Biochemist: The target is a UspA domain-containing protein from Actinomycetes: MTVAVAHHDSPEGHAALRAGAELARRLGGDLAILHVLDDDLTGDVEAARLDAGGRVARAIEGLGEEIRHSVHVVAAGGDVAQALIDLSTESDAEMLVIGSRRRSPVGKLLMGSVVQRVVLDSPVPVLVVKP

The starting design is an 89-residue minibinder: HSEKPKITVTVDEDGFITIEVENLPKNTILRARITTKDGEEFELFVKSPNAFPFVKYKSPDGKPIAKVIIELNDAGEGNFKKVLLKVVQ

The two are predicted to dock like this:
Amino acid sequence: MTVAVAHHDSPEGHAALRAGAELARRLGGDLAILHVLDDDLTGDVEAARLDAGGRVARAIEGLGEEIRHSVHVVAAGGDVAQALIDLSTESDAEMLVIGSRRRSPVGKLLMGSVVQRVVLDSPVPVLVVKP
Amino acid sequence: HSEKPKITVTVDEDGFITIEVENLPKNTILRARITTKDGEEFELFVKSPNAFPFVKYKSPDGKPIAKVIIELNDAGEGNFKKVLLKVVQ
């Protein structure tokens, strides 16, 4: 049982990490932490991966609890939603957790473009959490 | 098949939410709007619920669940329509 979390260094990304970690623990499973680097990186991608990995590690320590996890950092190449879906599939995730600041409008599936794409395209259930 | 859709939501004493789904049309998006007793909301989305006829999920922050609203939408065709309300005592 693997729970994937779409994480970035923001209130909604931290909320997703907390929710994903708690859910994985309650389900007796593993946490796959997915971090997609900014589009069109112009610098050293490996240095960016290491920096992101360090920030994720600090976020995990900030949870104050241990959980079996893996960290996956990739560059999006222009499509963040697809990168998240690909990473979750590669991790054999049974659920994907993602953060959003916006509530879905009544009657419509309109959130943010990445969250909407993930909900529409994910082959697994998607849990959307708020900060 | 022309059987009626059936959706069952249970919340057990350990706080697990189980959503069972039968006979939904293809390309249906299920949205579960889950409200905790202190008023926080979470949304669970399942596209093509018949491929996942059973979804087990637990409150991510451990707070007790007050209610679950199930809504359905034909993927991108229309509005979400409320089809079930489960209130937890």
């Amino acid at each position: 049982m693997t729970v994937a979390v779409a994480h970035h260094d923001s209130p909604e990304g931290h909320a997703a990490l907390r929710a994903g970690a708690e859910l994985a623990r309650r389900l007796g499973g593993d946490l796959a932490i997915l971090h997609v680097l900014d589009d069109d990186l112009t610098g050293d991608v490996e240095a960016a991966r290491l920096d992101a990995g360090g920030r994720v590690a600090r976020a995990i320590e900030g949870l104050g609890e241990e959980i079996r996890h893996s960290v996956h950092v990739v560059a999006a190449g222009g499509d963040v939603a697809q990168a998240l879906i690909d990473l979750s599939t590669e991790s054999d995730a049974e659920m994907l957790v993602i953060g959003s600041r916006r509530r879905s409008p009544v009657g419509k599936l309109l959130m943010g473009s990445v969250v909407q794409r993930v909900v529409l395209d994910s082959p697994v259930p998607v849990l959307v959490v708020k900060p | 098949h022309s059987e009626k859709p059936k959706i069952t939501v249970t919340v057990d004493e350990d706080g697990f939410i189980t959503i069972e789904v039968e006979n939904l049309p293809k390309n249906t998006i299920l949205r579960a709007r889950i409200t905790t007793k202190d008023g926080e909301e979470f949304e669970l989305f399942v596209k093509s619920p018949n491929a996942f006829p059973f979804v087990k999920y637990k409150s991510p922050d451990g707070k007790p669940i007050a209610k679950v609203i199930i809504e359905l939408n034909d993927a991108g065709e229309g509005n979400f329509k409320k089809v079930l309300l489960k209130v937890v005592q």

How does it sit?

Structural biologist: All the structures and binding effects here are computed, not measured. The binder's fourth strand pairs with a target strand, with backbone hydrogen bonds from binder E43 and F45 to target V128 and V126. Its fifth strand lies against target L23, R26, M95 and L127, and its loop residue F80 rests on the target's G107–L109 loop.

Biochemist: What does R33→N/K58→S do in the binder?

Structural biologist: The modelled interface improves, and this mutant becomes the baseline. K58, on the fifth strand, puts a positive charge beside target R26, whereas serine hydrogen-bonds to that arginine. Binder D14 and F16 also gain contact with R26. Position 33 has no lasting contact either way, so relief of repulsion is the likelier cause, though neither substitution is tested alone.

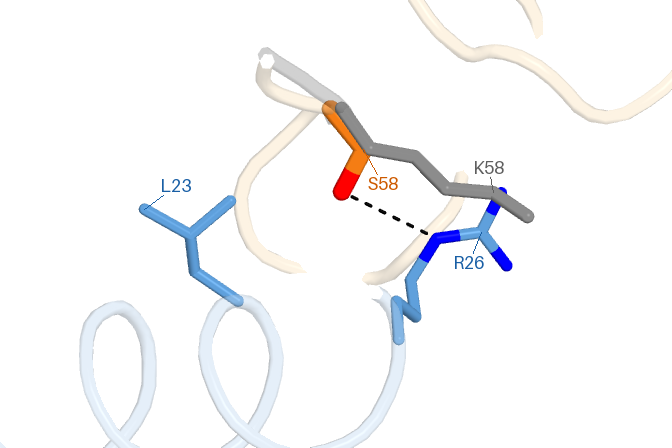
K58→S near target L23 and R26, with the old side chain gray, the new one orange and target residues blue. Only one of the repeated predictions is pictured each time, with dashes for its possible hydrogen bonds; the text follows the consensus of the predictions, so the two can differ.

Biochemist: What about F16→E/R31→T?

Structural biologist: Predicted binding is weaker. F16, on the second strand, leans on target R26 and L27, while R31, on the third, hydrogen-bonds to the backbone of target K108. Neither replacement keeps a stable contact, and either loss could be responsible.

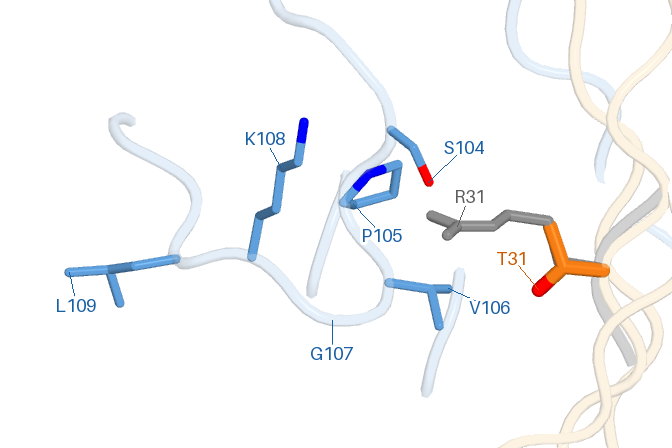
R31→T beside the target loop from S104 to L109.

Biochemist: And E43→P?

Structural biologist: Computed binding goes down sharply. E43 hydrogen-bonds to target S104 and pairs with the backbone of target V128. The mutant cannot be placed reliably, but proline lacks an amide hydrogen and fits strands poorly, so it probably disrupts the pairing.

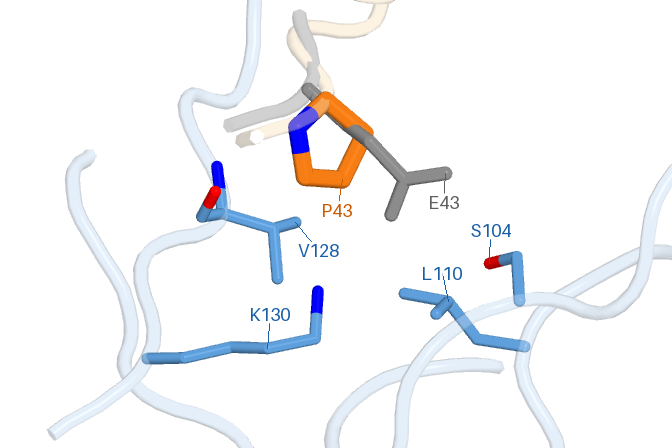
E43→P laid onto the earlier design's pose, near target S104, V128 and K130.

Biochemist: How does F80→Y fare?

Structural biologist: Predicted affinity is about the same, so F80 stays. Tyrosine gives up the backbone bond to target G107 and the packing along that loop, which suggests these contacts contribute little.

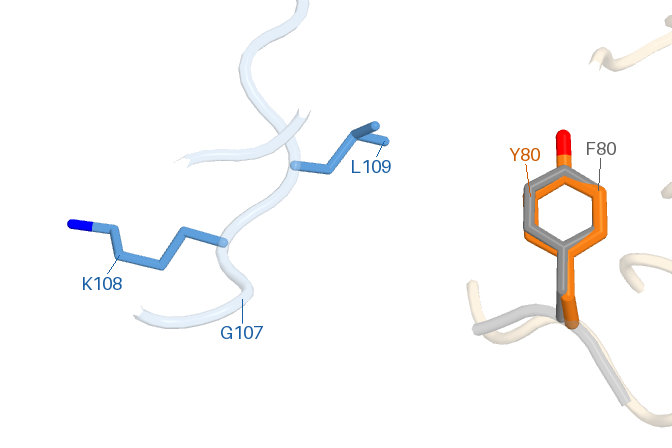
F80→Y with target G107, K108 and L109.

Biochemist: What happens with L44→I?

Structural biologist: Computed binding hardly moves, and leucine is kept. On the pairing strand, L44 sits against target L127, while isoleucine only grazes V126 and L127. A hydrophobic side chain of the same size seems to be tolerated.

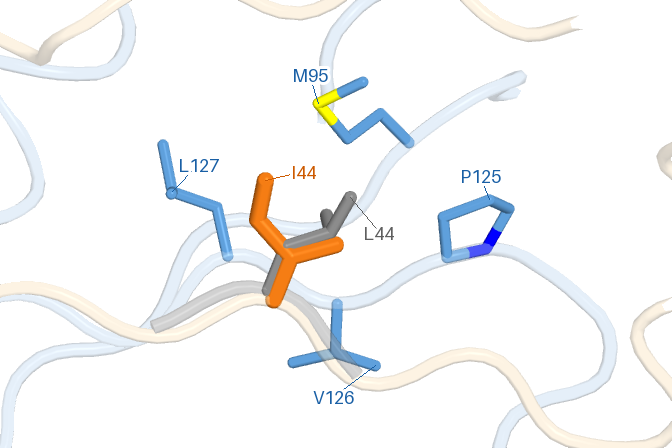
L44→I near target M95, P125, V126 and L127.

Biochemist: And F16→E/E43→Q?

Structural biologist: This mutant is a poorer predicted binder. Q43 keeps the pairing with target V128 and still bonds to S104, but E16 loses target L27 and only brushes R26. Both mutants carrying E16 fall behind, which points to lost hydrophobic packing without isolating it.

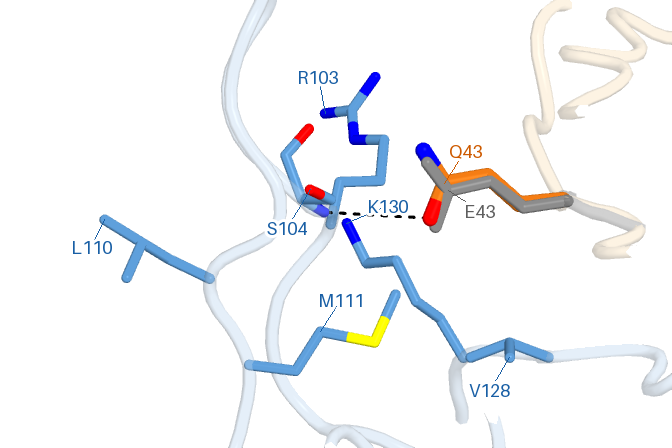
E43→Q among target R103, S104, V128 and K130.

Biochemist: What does D61→H do?

Structural biologist: It leaves predicted binding essentially unchanged and is not kept. This loop position lies at the rim, where aspartate skims target E22 and histidine skims R18 and E22.

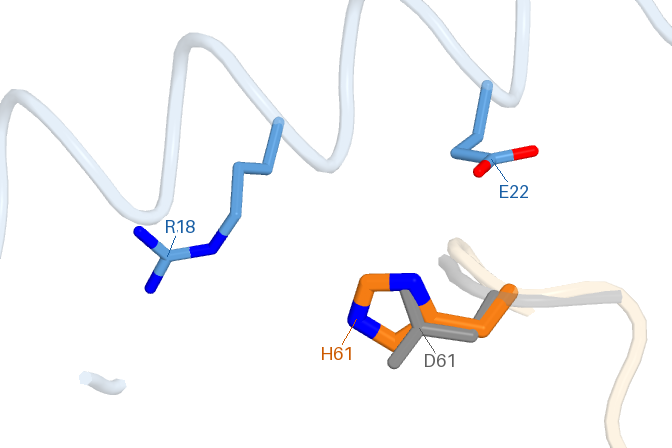
D61→H beside target R18 and E22.

Biochemist: How about L44→F?

Structural biologist: The modelled interface deteriorates. Phenylalanine reaches target M95, P125 and V126 as well as L127, so the contacts alone don't explain it. Perhaps the ring is too bulky to sit comfortably beside the paired strands.

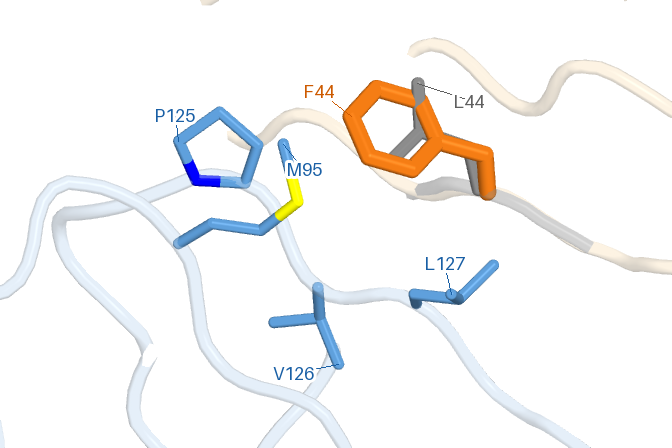
L44→F with target M95, P125, V126 and L127.

Biochemist: And its neighbour, F45→V?

Structural biologist: Predicted affinity decreases. F45 lies against target L109, V119 and V128. Valine keeps the backbone bond to V126 but, of those three, touches only V119, so it may be too small for the site.

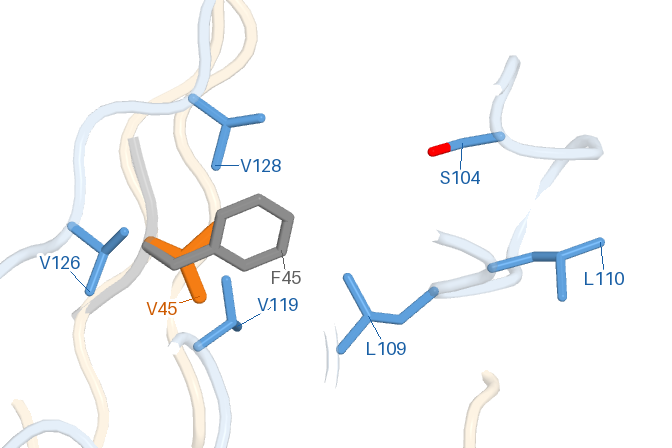
F45→V near target L109, V119, V126 and V128.

Biochemist: What comes of E43→M/F45→I?

Structural biologist: Computed binding stays level, and the baseline stands. Methionine trades the hydrogen bond to target S104 for packing against V128, isoleucine touches target V119, and both retain the backbone pairing. Methionine may make up for the missing ring, or isoleucine may simply be large enough.

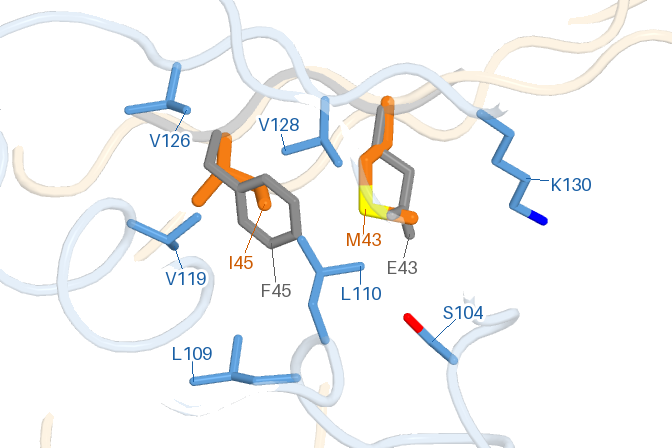
E43→M/F45→I with target S104, V119, V126 and V128.

Biochemist: What about Y57→F?

Structural biologist: Predicted binding is stronger, and F57 joins N33 and S58 in the baseline. On the fifth strand, tyrosine makes only glancing contact with target L23 and M95, whereas phenylalanine settles against both and against L127. Shedding the hydroxyl probably lets the ring enter this hydrophobic patch without burying a polar group.

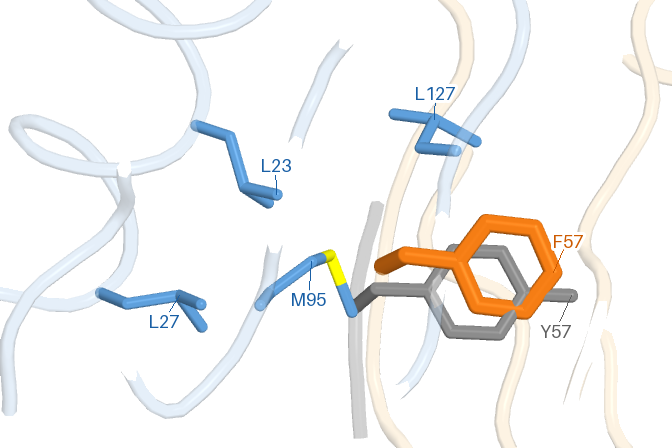
Y57→F among target L23, L27, M95 and L127.

Biochemist: And F57→K?

Structural biologist: That gives a far poorer predicted binder. Lysine retains target M95 but loses L23 and L127, and a new salt bridge from binder E43 to target K130 does not rescue it. A charged group appears ill suited to this nonpolar patch.

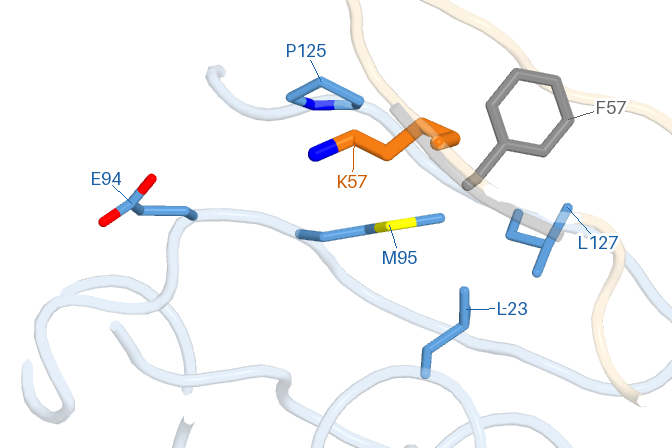
F57→K near target L23, M95 and L127.

Biochemist: What does F45→I do by itself?

Structural biologist: Predicted affinity holds steady, and F45 remains. Isoleucine keeps target V119 and the backbone bond to V126, exchanging contact with V128 for V106, so a ring seems unnecessary here. The salt bridge from binder E41 to target R103 disappears at no evident net cost.

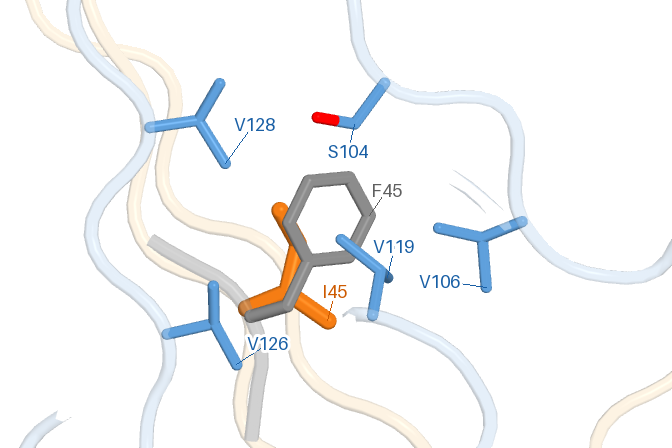
F45→I with target V106, V119, V126 and V128.

Biochemist: How does F16→L fare?

Structural biologist: The modelled interface is about as good as before, so F16 stays. Leucine touches target R26 and L27 more lightly than the ring does. Set beside the glutamate mutants, this hints that nonpolar character matters more here than close packing.

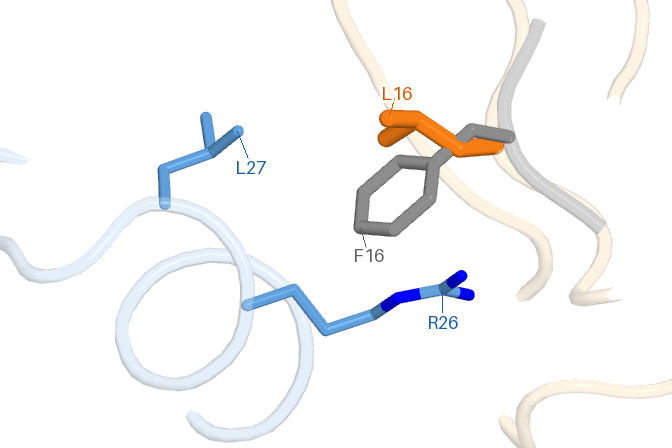
F16→L beside target R26 and L27.

Biochemist: And E43→D/F45→R?

Structural biologist: There is little change in computed binding, and neither substitution is carried forward. The backbone bonds to target V128 and V126 survive, and arginine still lies against V119, perhaps using its long aliphatic stem in place of the ring. New backbone hydrogen bonds from binder D61 and G62 to target E22 may also offset losses around binder R31 and F80.

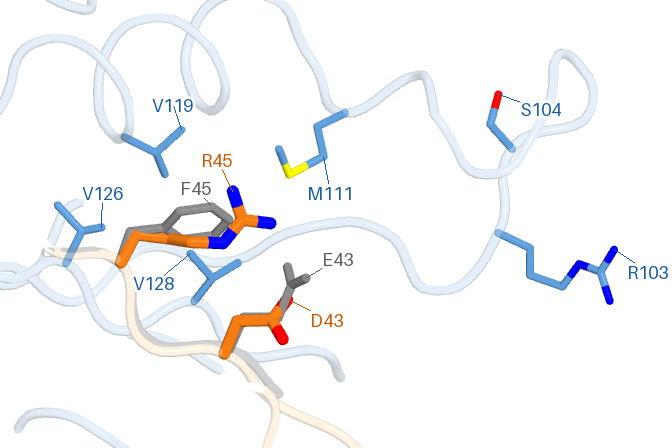
E43→D/F45→R near target R103, V119, V126 and V128.

Biochemist: What happens with L44→Y/K47→F?

Structural biologist: Predicted affinity decreases steeply. Tyrosine touches target M95 and L127 as leucine does, while loop position 47 shifts from target D121 to L120. Elsewhere, binder F57 loses target L127, P60 loses V129, and E41 loses its salt bridge. Crowding by a ring at 44 would fit the L44→F result, but K47→F may share the blame.

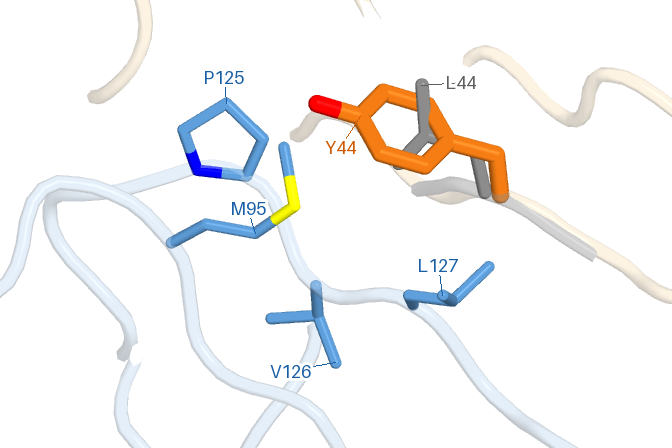
L44→Y with target M95, P125, V126 and L127.

Biochemist: Which design comes out best overall?

Structural biologist: The one carrying R33→N/Y57→F/K58→S. It is a far better predicted binder than the start, with a confidently modelled interface: HSEKPKITVTVDEDGFITIEVENLPKNTILRANITTKDGEEFELFVKSPNAFPFVKFSSPDGKPIAKVIIELNDAGEGNFKKVLLKVVQ

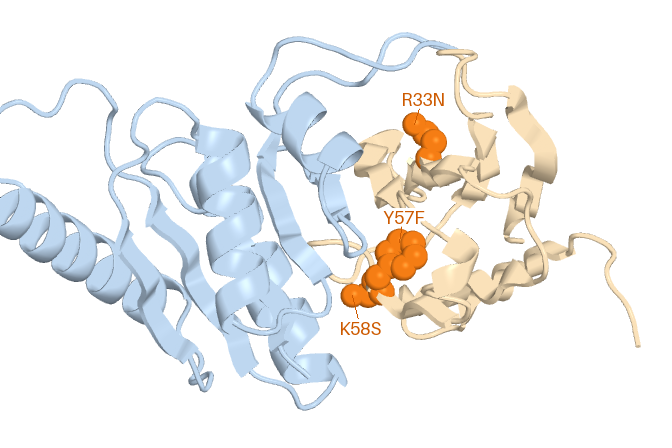
The whole final complex, with the target pale blue, the binder pale orange and side chains that differ from the start as orange spheres.

Biochemist: So what does this target want from a binder?

Structural biologist: The predictions favor a strand that pairs with target V126 and V128 through binder positions 45 and 43, flanked by hydrophobic packing. The clearest side-chain preference is phenylalanine at 57, against target L23, M95 and L127, where tyrosine does less well and lysine much worse. Near target R26 and L27, they appear to favor a neutral hydrogen-bonding residue such as serine at 58, rather than lysine, and a nonpolar one at 16, rather than glutamate.

On the pairing strand, position 44 suits leucine or isoleucine, and aromatic rings are best avoided. Position 45 accepts phenylalanine or isoleucine, and even arginine alongside D43, but valine seems too small. Position 43 tolerates methionine or aspartate in the combinations tried, with the backbone pairing intact, and proline is the residue to avoid there.